The surface this binder covers on its target is mostly the exposed face of a helix near the start of the chain, with the short loop before it and part of a second helix alongside. It is lined largely with small, greasy side chains, with an acidic residue near one end and polar ones near the other. The target is a RelE/ParE family toxin from Duganella, the toxin half of a bacterial toxin-antitoxin pair. The binder is a nanobody, a single antibody domain that makes contact mainly through three loops, CDR1, CDR2 and CDR3.

Target sequence: MTWHPDALADVARLHQFLSQSSPAAARRGAAAIIKAANKIIRTPHLGTPCAEFREWPAKFGKRAYVLRYFILDNGDVLITRVWHSREQKPI
Starting nanobody sequence: QVQLQESGGGLVQPGGSLRLSCAASGSTFSFNLMGWYRQAPGKQRELVAAINSDGRTKYADSVKGRFTISRDNAKNTVYLQMNSLKPEDTAVYYCTAIDLSSGDFYWGQGTQVTVSS

Backbone model:
């Protein structure tokens, strides 16, 4: 599993947003994203197809992050974007 | 304890070049992301360039074609080659690193880059 720099910048932005009010919530948010990525590795085809990508919700209390990913030709997973469900879906 | 140490900042004329370096110490390595942010007076911090563990890169549109990020995993160091510098590039440049396995985000102390006649 590989993370595109776009996805890592998304995670950094989301982490910084939560850290302003709660460093503990920021750590839990990051942990939720990582947990979802590990589920994707085990069953990558279960993610919701969206054009040429797949999308996977990362549950976080009453809210969710969404992970967008490819399944590469060699079967590897590339995580390309991460956003909060209340945000506008990135392109 | 991980520490990020920036170097290579300074004063340079427009059209000049600088190379920033950021060495990480205090950890056995595999950062998912290393990169550079900058903050000019009165502005929000912005991403300049980032490089992931497999060498994929991202650049801000304002620096694309002029700046190049690279990393040396053996030295735990990230570099920013800044060419064709403009006064608009004047800012404090901060090194950053992300270790998702621990959920830790690291920031350097910053290095001043000033582009002026």
């Amino acid at each position: 599993m590989t993370w595109h720099p776009d996805a890592l910048a998304d995670v950094a932005r989301l982490h910084q947003f939560l850290s302003q009010s709660s460093p503990a919530a920021a750590r839990r948010g990051a942990a939720a994203i990582i947990k979802a990525a590990n589920k994707i590795i085990r069953t990558p085809h279960l993610g919701t197809p969206c054009a040429e990508f797949r999308e996977w919700p990362a549950k976080f209390g009453k809210r969710a992050y969404v992970l967008r990913y490819f399944i590469l030709d060699n079967g590897d997973v590339l995580i390309t974007r991460v956003w909060h469900s209340r945000e506008q879906k990135p392109i | 304890q991980v520490q990020l140490q920036e170097s290579g900042g300074g004063l340079v004329q427009p059209g000049g070049s600088l190379r920033l370096s950021c060495a990480a110490s205090g950890s056995t390595f595999s950062f998912n992301l290393m990169g550079w942010y900058r903050q000019a007076p009165g502005k929000q911090r912005e991403l300049v360039a980032a490089i992931n563990s497999d060498g994929r890169t991202k650049y801000a549109d304002s620096v694309k074609g002029r700046f190049t990020i690279s990393r040396d995993n053996a030295k735990n160091t990230v570099y920013l080659q800044m060419n064709s510098l403009k006064p608009e590039d004047t800012a404090v440049y901060y090194c950053t690193a992300i270790d998702l396995s621990s959920g830790d985000f690291y920031w350097g102390q910053g290095t001043q880059v000033t582009v002026s006649s």

Residues are numbered sequentially along each chain, not by an antibody scheme. In the starting model, CDR1 places the binder's N32 and L33 on the target's L8, with L33 also against P5. From CDR2, N52 hydrogen-bonds to the backbone of W3, and K58 forms a salt bridge with D6. From CDR3, L100 lies among W3, L8 and I34, while I98 and F105 cover the helix around A12.

No laboratory binding data support what follows: the structures and the outcomes are all computed. Each round tests one or two replacements on the reference, the best design so far, and a variant takes over as the reference only if its predicted binding improves.

Problem: In CDR2, K58 packs on the target's P5, D6 and A9 and makes a salt bridge with D6. What does K58→I do?

Solution: The modelled interaction gets weaker, and the reference stays as it is. I58 still packs on P5 and D6, and the binder's I98 gains contact with L8, but the salt bridge is gone. Isoleucine has no charge to offer D6, which probably accounts for the loss.

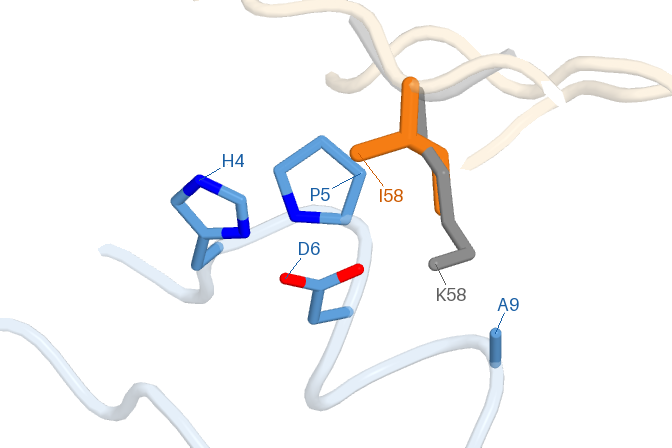
Close-up of K58→I, with the old side chain gray, the new one orange, and the target's H4, P5, D6 and A9 blue. Here and below, any dashes link polar atoms that lie close in one sampled model; only those that persist from model to model count as bonds in the text.

Problem: N52, in CDR2, packs on P5 and its side chain hydrogen-bonds to the backbone of W3. G103, in CDR3, only grazes H15. Consider N52→T + G103→Y.

Solution: This pair makes the modelled interaction much weaker, so the reference is kept. The model finds no reliable placement for the variant, and its contacts cannot be read. Threonine has no amide group, so the bond to W3 may be lost, but the round cannot separate the two replacements.

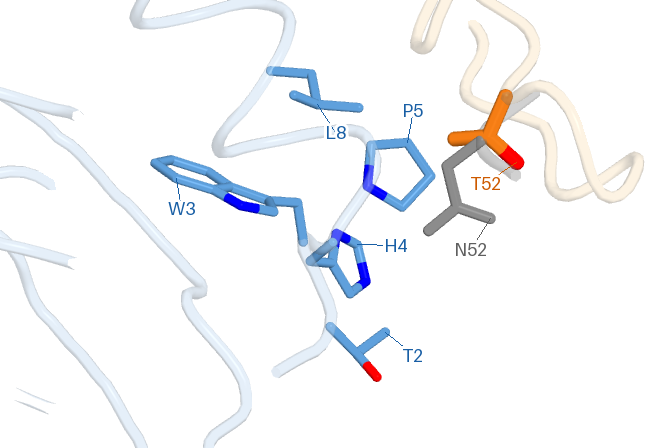
Close-up of the N52→T replacement, with the target's T2, W3, H4, P5 and L8.

Problem: The next round joins N52→T to T57→A. N52 has the W3 and P5 contacts just described; T57, also in CDR2, has only a slight touch on P5. How does the pair fare?

Solution: Much weaker, as far as the modelled interaction goes, and the reference does not change. Again no dependable pose emerges. T57 had little contact to lose, which leaves the change at 52 as the likelier cause, though not a proven one.

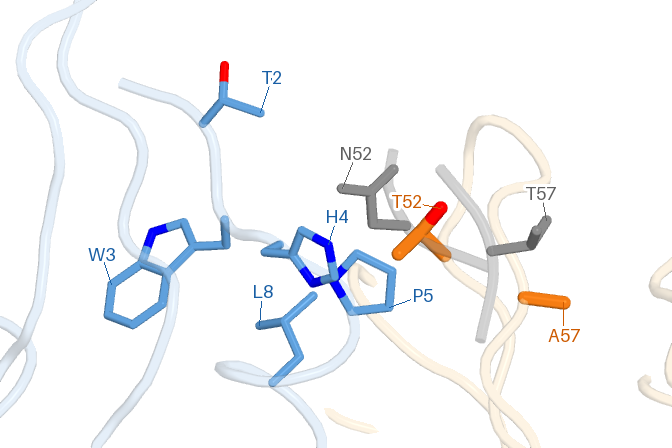
Close-up of N52→T + T57→A beside the target's T2, W3, H4, P5 and L8.

Problem: Now N52→T + I98→L. I98 sits in CDR3 and packs on A12, while N52 holds the backbone of W3 and leans on P5. What follows?

Solution: The reference survives, because the modelled interaction gets much weaker. The variant's placement is too uncertain to show new contacts. Isoleucine and leucine are equally greasy and alike in size, so the lost amide at 52 is the more natural suspect, but the pairing leaves this open.

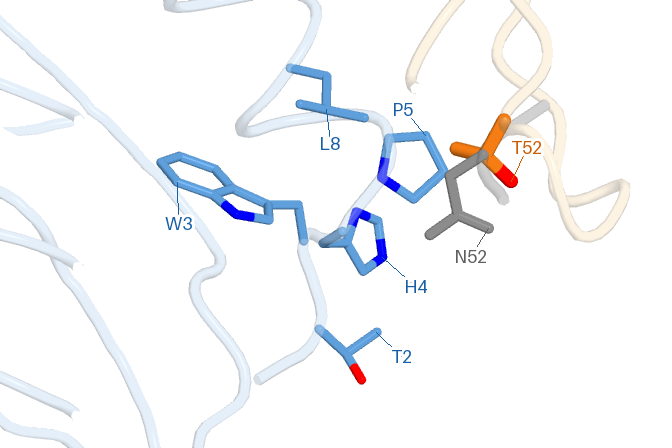
Close-up of the N52→T replacement, showing the target's T2, W3, H4, P5 and L8.

Problem: L33, in CDR1, packs on P5 and L8. Would a larger greasy side chain suit the same place, as in L33→W?

Solution: With tryptophan here the modelled interaction gets much weaker, and the variant is dropped. No trustworthy pose is left to inspect. Tryptophan is far bulkier than leucine, so a lack of room is a reasonable guess.

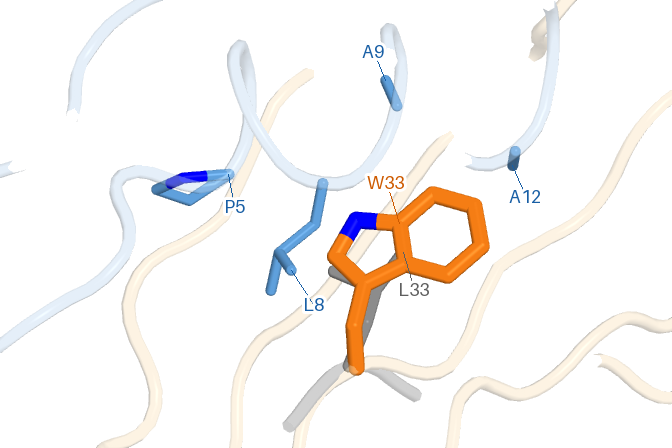
Close-up of L33→W, with the target's P5, L8, A9 and A12.

Problem: L100, in CDR3, nestles against W3, L8 and I34. What happens with L100→Y?

Solution: The modelled interaction gets much weaker, and the reference holds. The model does not settle on a pose. Tyrosine is larger than leucine and carries a polar hydroxyl, which may fit poorly among these greasy neighbors.

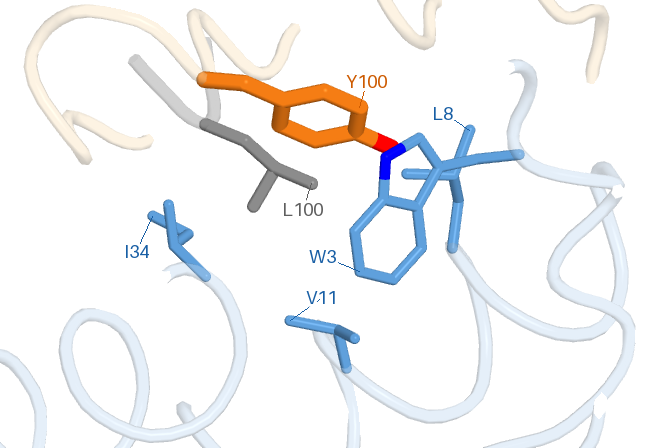
Close-up of L100→Y, the variant laid onto the earlier design's pose, with the target's W3, L8, V11 and I34.

Problem: G103, in CDR3, has no side chain and barely meets H15. What does G103→R bring?

Solution: A much weaker modelled interaction, so the variant is set aside. Its position on the target is not predicted with any confidence. Arginine adds a positive charge on a side of the interface where the target has its own arginine, R27, and repulsion between like charges is one possible reason.

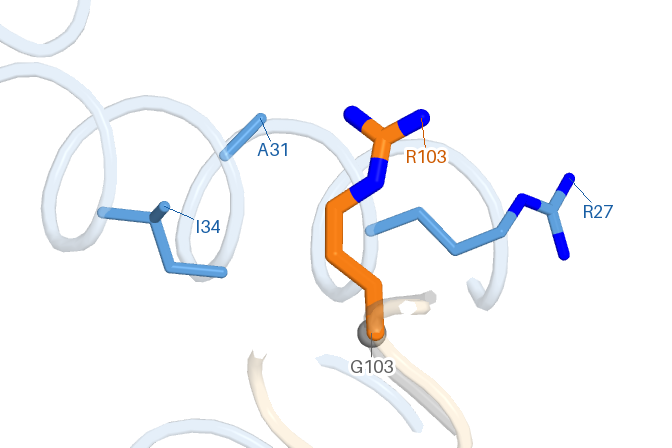
Close-up of G103→R, with the target's R27, A31 and I34.

Problem: R56, in CDR2, packs on P5, and G103 only brushes H15. Consider R56→W + G103→Y.

Solution: The modelled interaction gets stronger, and this variant becomes the reference. W56 packs on H4, P5 and L78, and Y103 on A31 and I34. Nearby, the backbone of S102 hydrogen-bonds to R27, D104 forms a salt bridge with R27, and F105 reaches A30. Two broad aromatic side chains probably cover more greasy surface, but the gain belongs to the pair.

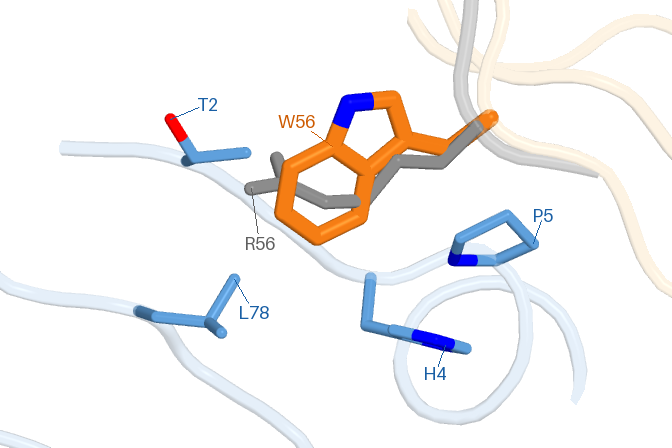
Close-up of the R56→W replacement, with the target's T2, H4, P5 and L78.

Problem: On the new reference, N52 still hydrogen-bonds to the backbone of W3 and packs on P5. What does N52→T do by itself?

Solution: Even alone, it leaves the modelled interaction much weaker, and the reference stands. T52 keeps P5 but loses the hydrogen bond. L33 leaves P5 and K58 leaves A9, while Y37 gains a hydrogen bond to the backbone of A9, L47 packs on A9 and W107 on A12. Those gains evidently do not compensate; the missing bond to W3 is the likely cost.

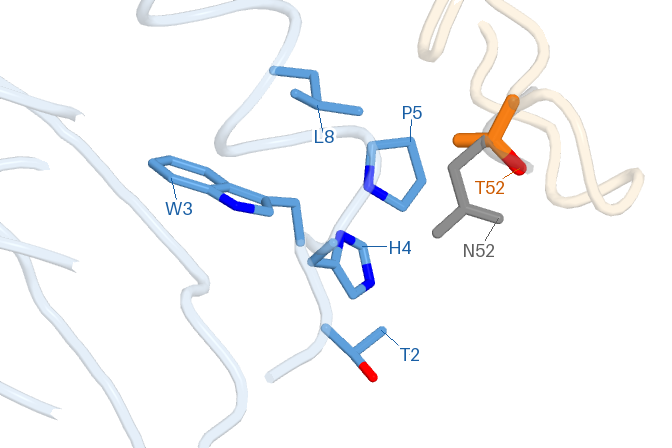
Close-up of N52→T, with the target's T2, W3, H4, P5 and L8.

Problem: T57 scarcely touches P5. Can T57→W make more of this spot in CDR2?

Solution: The modelled interaction gets weaker, so the reference is unchanged. W57 touches P5 as lightly as threonine did, and neighboring K58 loses its packing on A9. The large ring appears to add bulk without adding contact.

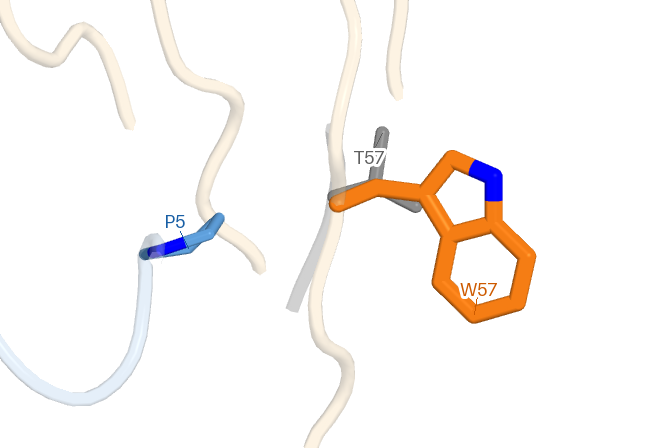
Close-up of T57→W, with the target's P5.

Problem: W56 packs on H4, P5 and L78, and Y103 on A31 and I34. Both are cut back in W56→G + Y103→A. What is the effect?

Solution: The modelled interaction gets much weaker, and the reference keeps both aromatics. G56 only grazes P5, and A103 only grazes A30 and I34. L33 loses P5, and both links to R27, from S102 and D104, disappear. Losing so much side chain plausibly explains the drop, but the shares cannot be divided.

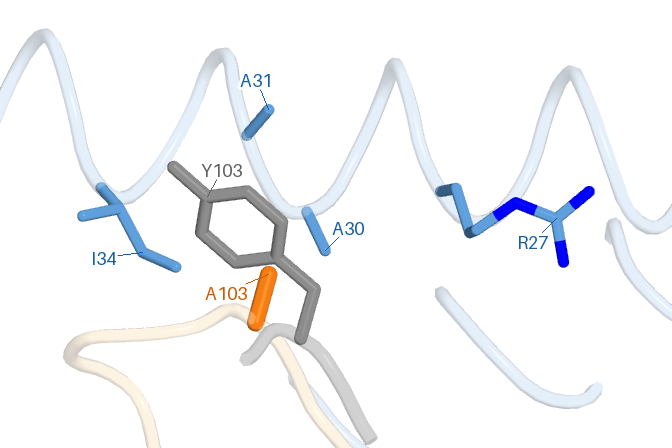
Close-up of the Y103→A replacement, with the target's R27, A30, A31 and I34.

Problem: Next comes N52→D + W56→S. N52 bonds to the backbone of W3 and packs on P5; W56 covers H4, P5 and L78.

Solution: Much weaker is the prediction for the modelled interaction, and the variant goes no further. No firm pose is available. Serine is too small to replace tryptophan's packing, and aspartate swaps a neutral amide for a negative charge; either or both could be to blame.

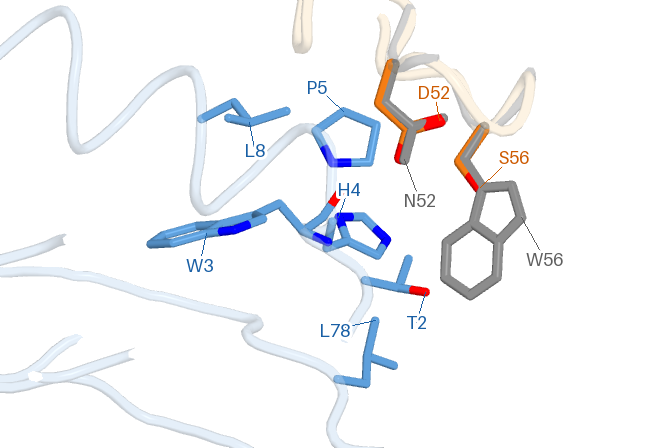
Close-up of N52→D + W56→S, the variant laid onto the earlier design's pose, with the target's T2, W3, H4, P5, L8 and L78.

Problem: In the present reference, I98 makes only light contact with L8 and A12. What does I98→L change?

Solution: The modelled interaction gets stronger, and L98 enters the reference. It packs on L8 and V11. Y103 now hydrogen-bonds through its backbone to H15 and packs on R27, as does D104, while S102 gives up its bond to R27 and F105 leaves V11 and A30. The two side chains are equally greasy, so the likely benefit is leucine's different shape.

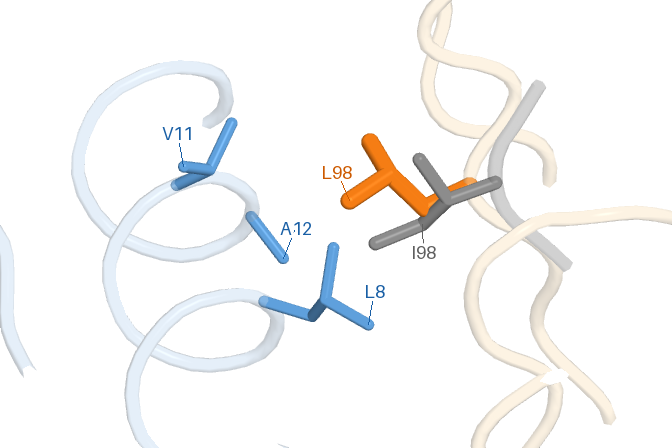
Close-up of I98→L, with the target's L8, V11 and A12.

Problem: N32, in CDR1, packs on L8, and L98 packs on L8 and V11. What becomes of them in N32→S + L98→W?

Solution: This round leaves the modelled interaction much weaker, and the reference remains. W98 packs on L8, V11 and I34, D104 gains a hydrogen bond to H15, and F105 regains V11. But S32 barely reaches L8, L33 loses P5, L100 loses L8 and F105 loses Q16. The bulky tryptophan may crowd its neighbors, though the smaller serine may share the blame.

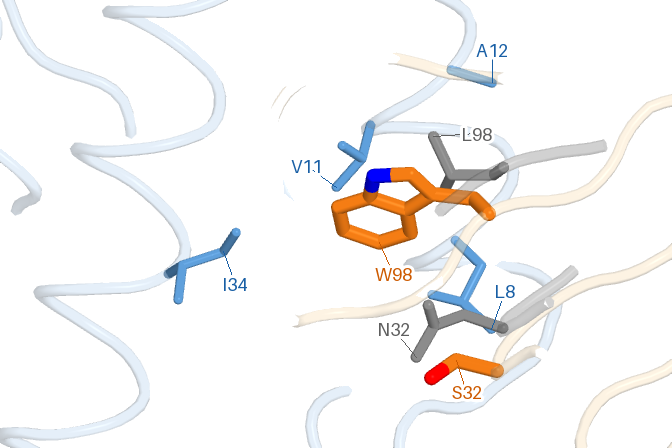
Close-up of N32→S + L98→W, with the target's L8, V11, A12 and I34.

Problem: Y103 packs on R27, A30, A31 and I34, and its backbone hydrogen-bonds to H15. Consider Y103→E.

Solution: The modelled interaction stays about as strong as before, and the reference is not replaced. The binder shifts on the target. E103 packs on A31, I34 and K35, forms a salt bridge with K35, and shares a backbone-to-backbone hydrogen bond with A31. L33, Y37 and A50 gain contacts, while N32 and L98 leave L8 and K58 leaves A9. The new charge pairing probably offsets what the aromatic ring gave.

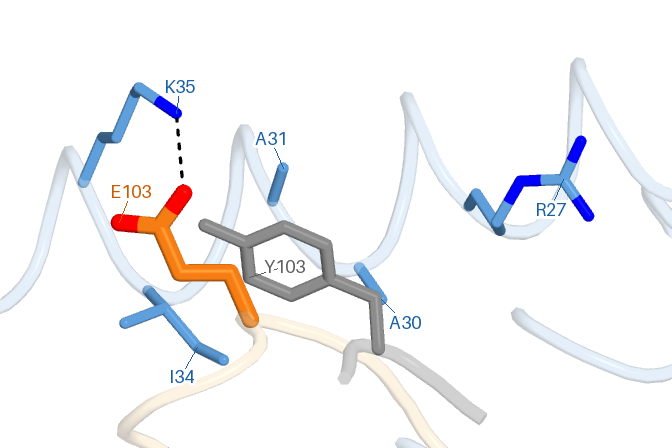
Close-up of Y103→E, with the target's R27, A30, A31, I34 and K35.

Problem: S102 just touches R27, beside Y103 with its broad set of contacts from H15 to I34. What does S102→T + Y103→M do?

Solution: It makes the modelled interaction much weaker, and the reference is retained. M103 packs on V11, H15 and A30, without the backbone bond to H15, and T102 has no steady contact. L98 loses V11, L100 loses I34 and D104 no longer packs on R27. Methionine is greasy but not aromatic, which may matter, although T102 arrives with it.

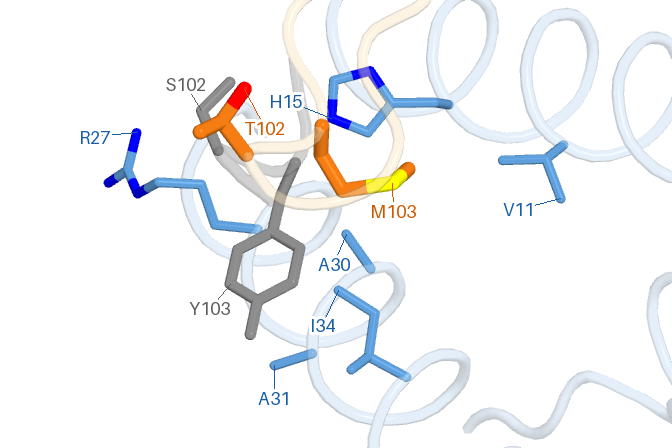
Close-up of S102→T + Y103→M, with the target's V11, H15, R27, A30, A31 and I34.

Problem: L98 packs on L8 and V11, and Y103 spans R27, A30, A31 and I34. How does L98→V + Y103→N turn out?

Solution: The modelled interaction gets weaker, and neither replacement is carried forward. V98 merely grazes A12. N103 packs on R27 and I34 and hydrogen-bonds to R27 through both its backbone and its side chain. F105 regains V11 and A30 but loses Q16, and L33 loses P5. Both new side chains are smaller, so reduced greasy packing is a fair inference for the pair.

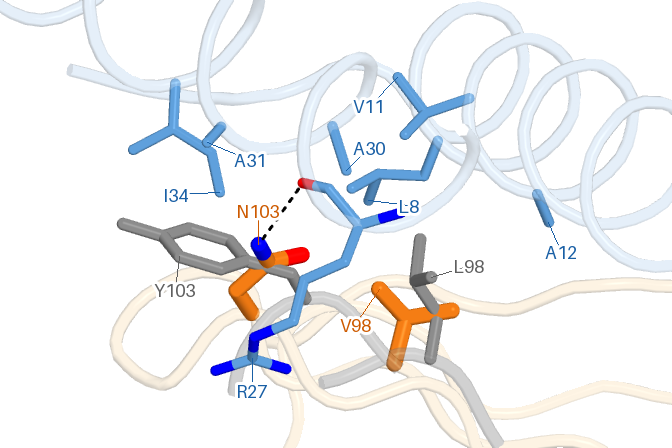
Close-up of L98→V + Y103→N, with the target's L8, V11, A12, R27, A30, A31 and I34.

Problem: W56 covers H4, P5 and L78 on one side; Y103 covers R27, A30, A31 and I34 on the other. What if both shrink, as W56→S + Y103→G?

Solution: The modelled interaction gets much weaker, and the reference persists. The variant has no pose firm enough to read. Removing two large aromatic side chains likely strips away much of the packing, without showing which matters more.

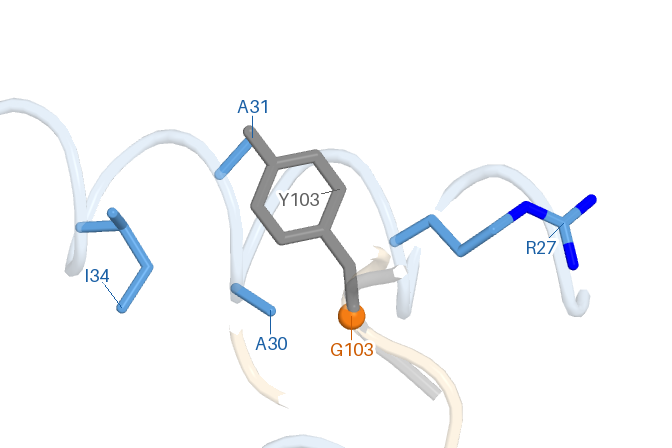
Close-up of the Y103→G replacement, the variant laid onto the earlier design's pose, with the target's R27, A30, A31 and I34.

Problem: Two side chains with little contact change together in T57→A + S102→T. T57 lightly touches P5, and S102 lightly touches R27.

Solution: The modelled interaction gets stronger, and the pair joins the reference. Yet A57 and T102 touch the target as lightly as before, while N52 and K58 lose their packing on P5 and A9, and D104 its packing on R27. The contacts do not explain the gain, and neither replacement can claim it.

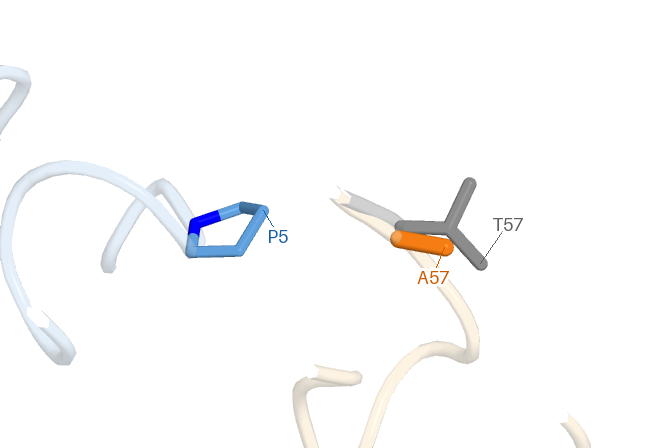
Close-up of the T57→A replacement, with the target's P5.

That last reference is the best design overall. It carries R56→W, T57→A, I98→L, S102→T and G103→Y, and its predicted interaction is much stronger than the starting design's.

Final nanobody sequence: QVQLQESGGGLVQPGGSLRLSCAASGSTFSFNLMGWYRQAPGKQRELVAAINSDGWAKYADSVKGRFTISRDNAKNTVYLQMNSLKPEDTAVYYCTALDLSTYDFYWGQGTQVTVSS

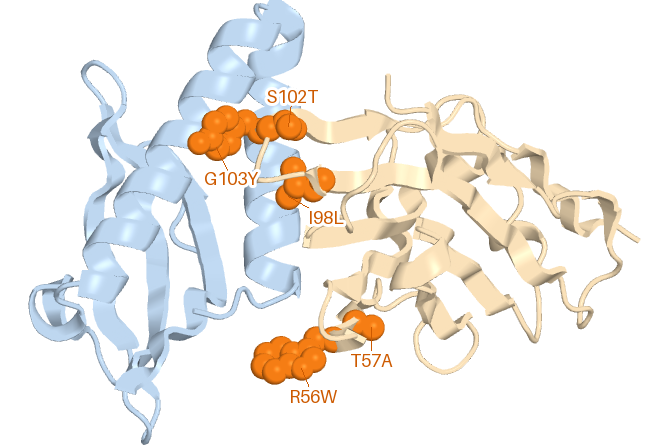
The whole final complex, with the target pale blue, the binder pale orange, and the side chains that differ from the start shown as orange spheres.

What does this target want from a binder? The predictions favor greasy side chains of the right size over the helix. Leucine at 33 and 100 serves P5, L8, W3 and I34, and the one larger aromatic tried at each, in the starting design, is predicted to be much worse. At 98, leucine beats isoleucine when tested alone on the improved design; valine and tryptophan fare worse there, but only in company.

The polar anchors are specific. Position 52 wants asparagine, whose side chain holds the backbone of W3; threonine fails even alone. Position 58 wants a positive charge for D6. D104, never varied, pairs with R27 in the final model.

At the edges, tryptophan at 56 and tyrosine at 103 are favored together. Small residues at either place go with weaker predictions, though always alongside a second replacement. Glutamate at 103 does about as well as tyrosine by reaching K35, whereas arginine there, tried in the starting design, is best avoided. Position 57 gains nothing from tryptophan's bulk. Alanine at 57 and threonine at 102 are favored as a pair, for reasons the contacts leave open.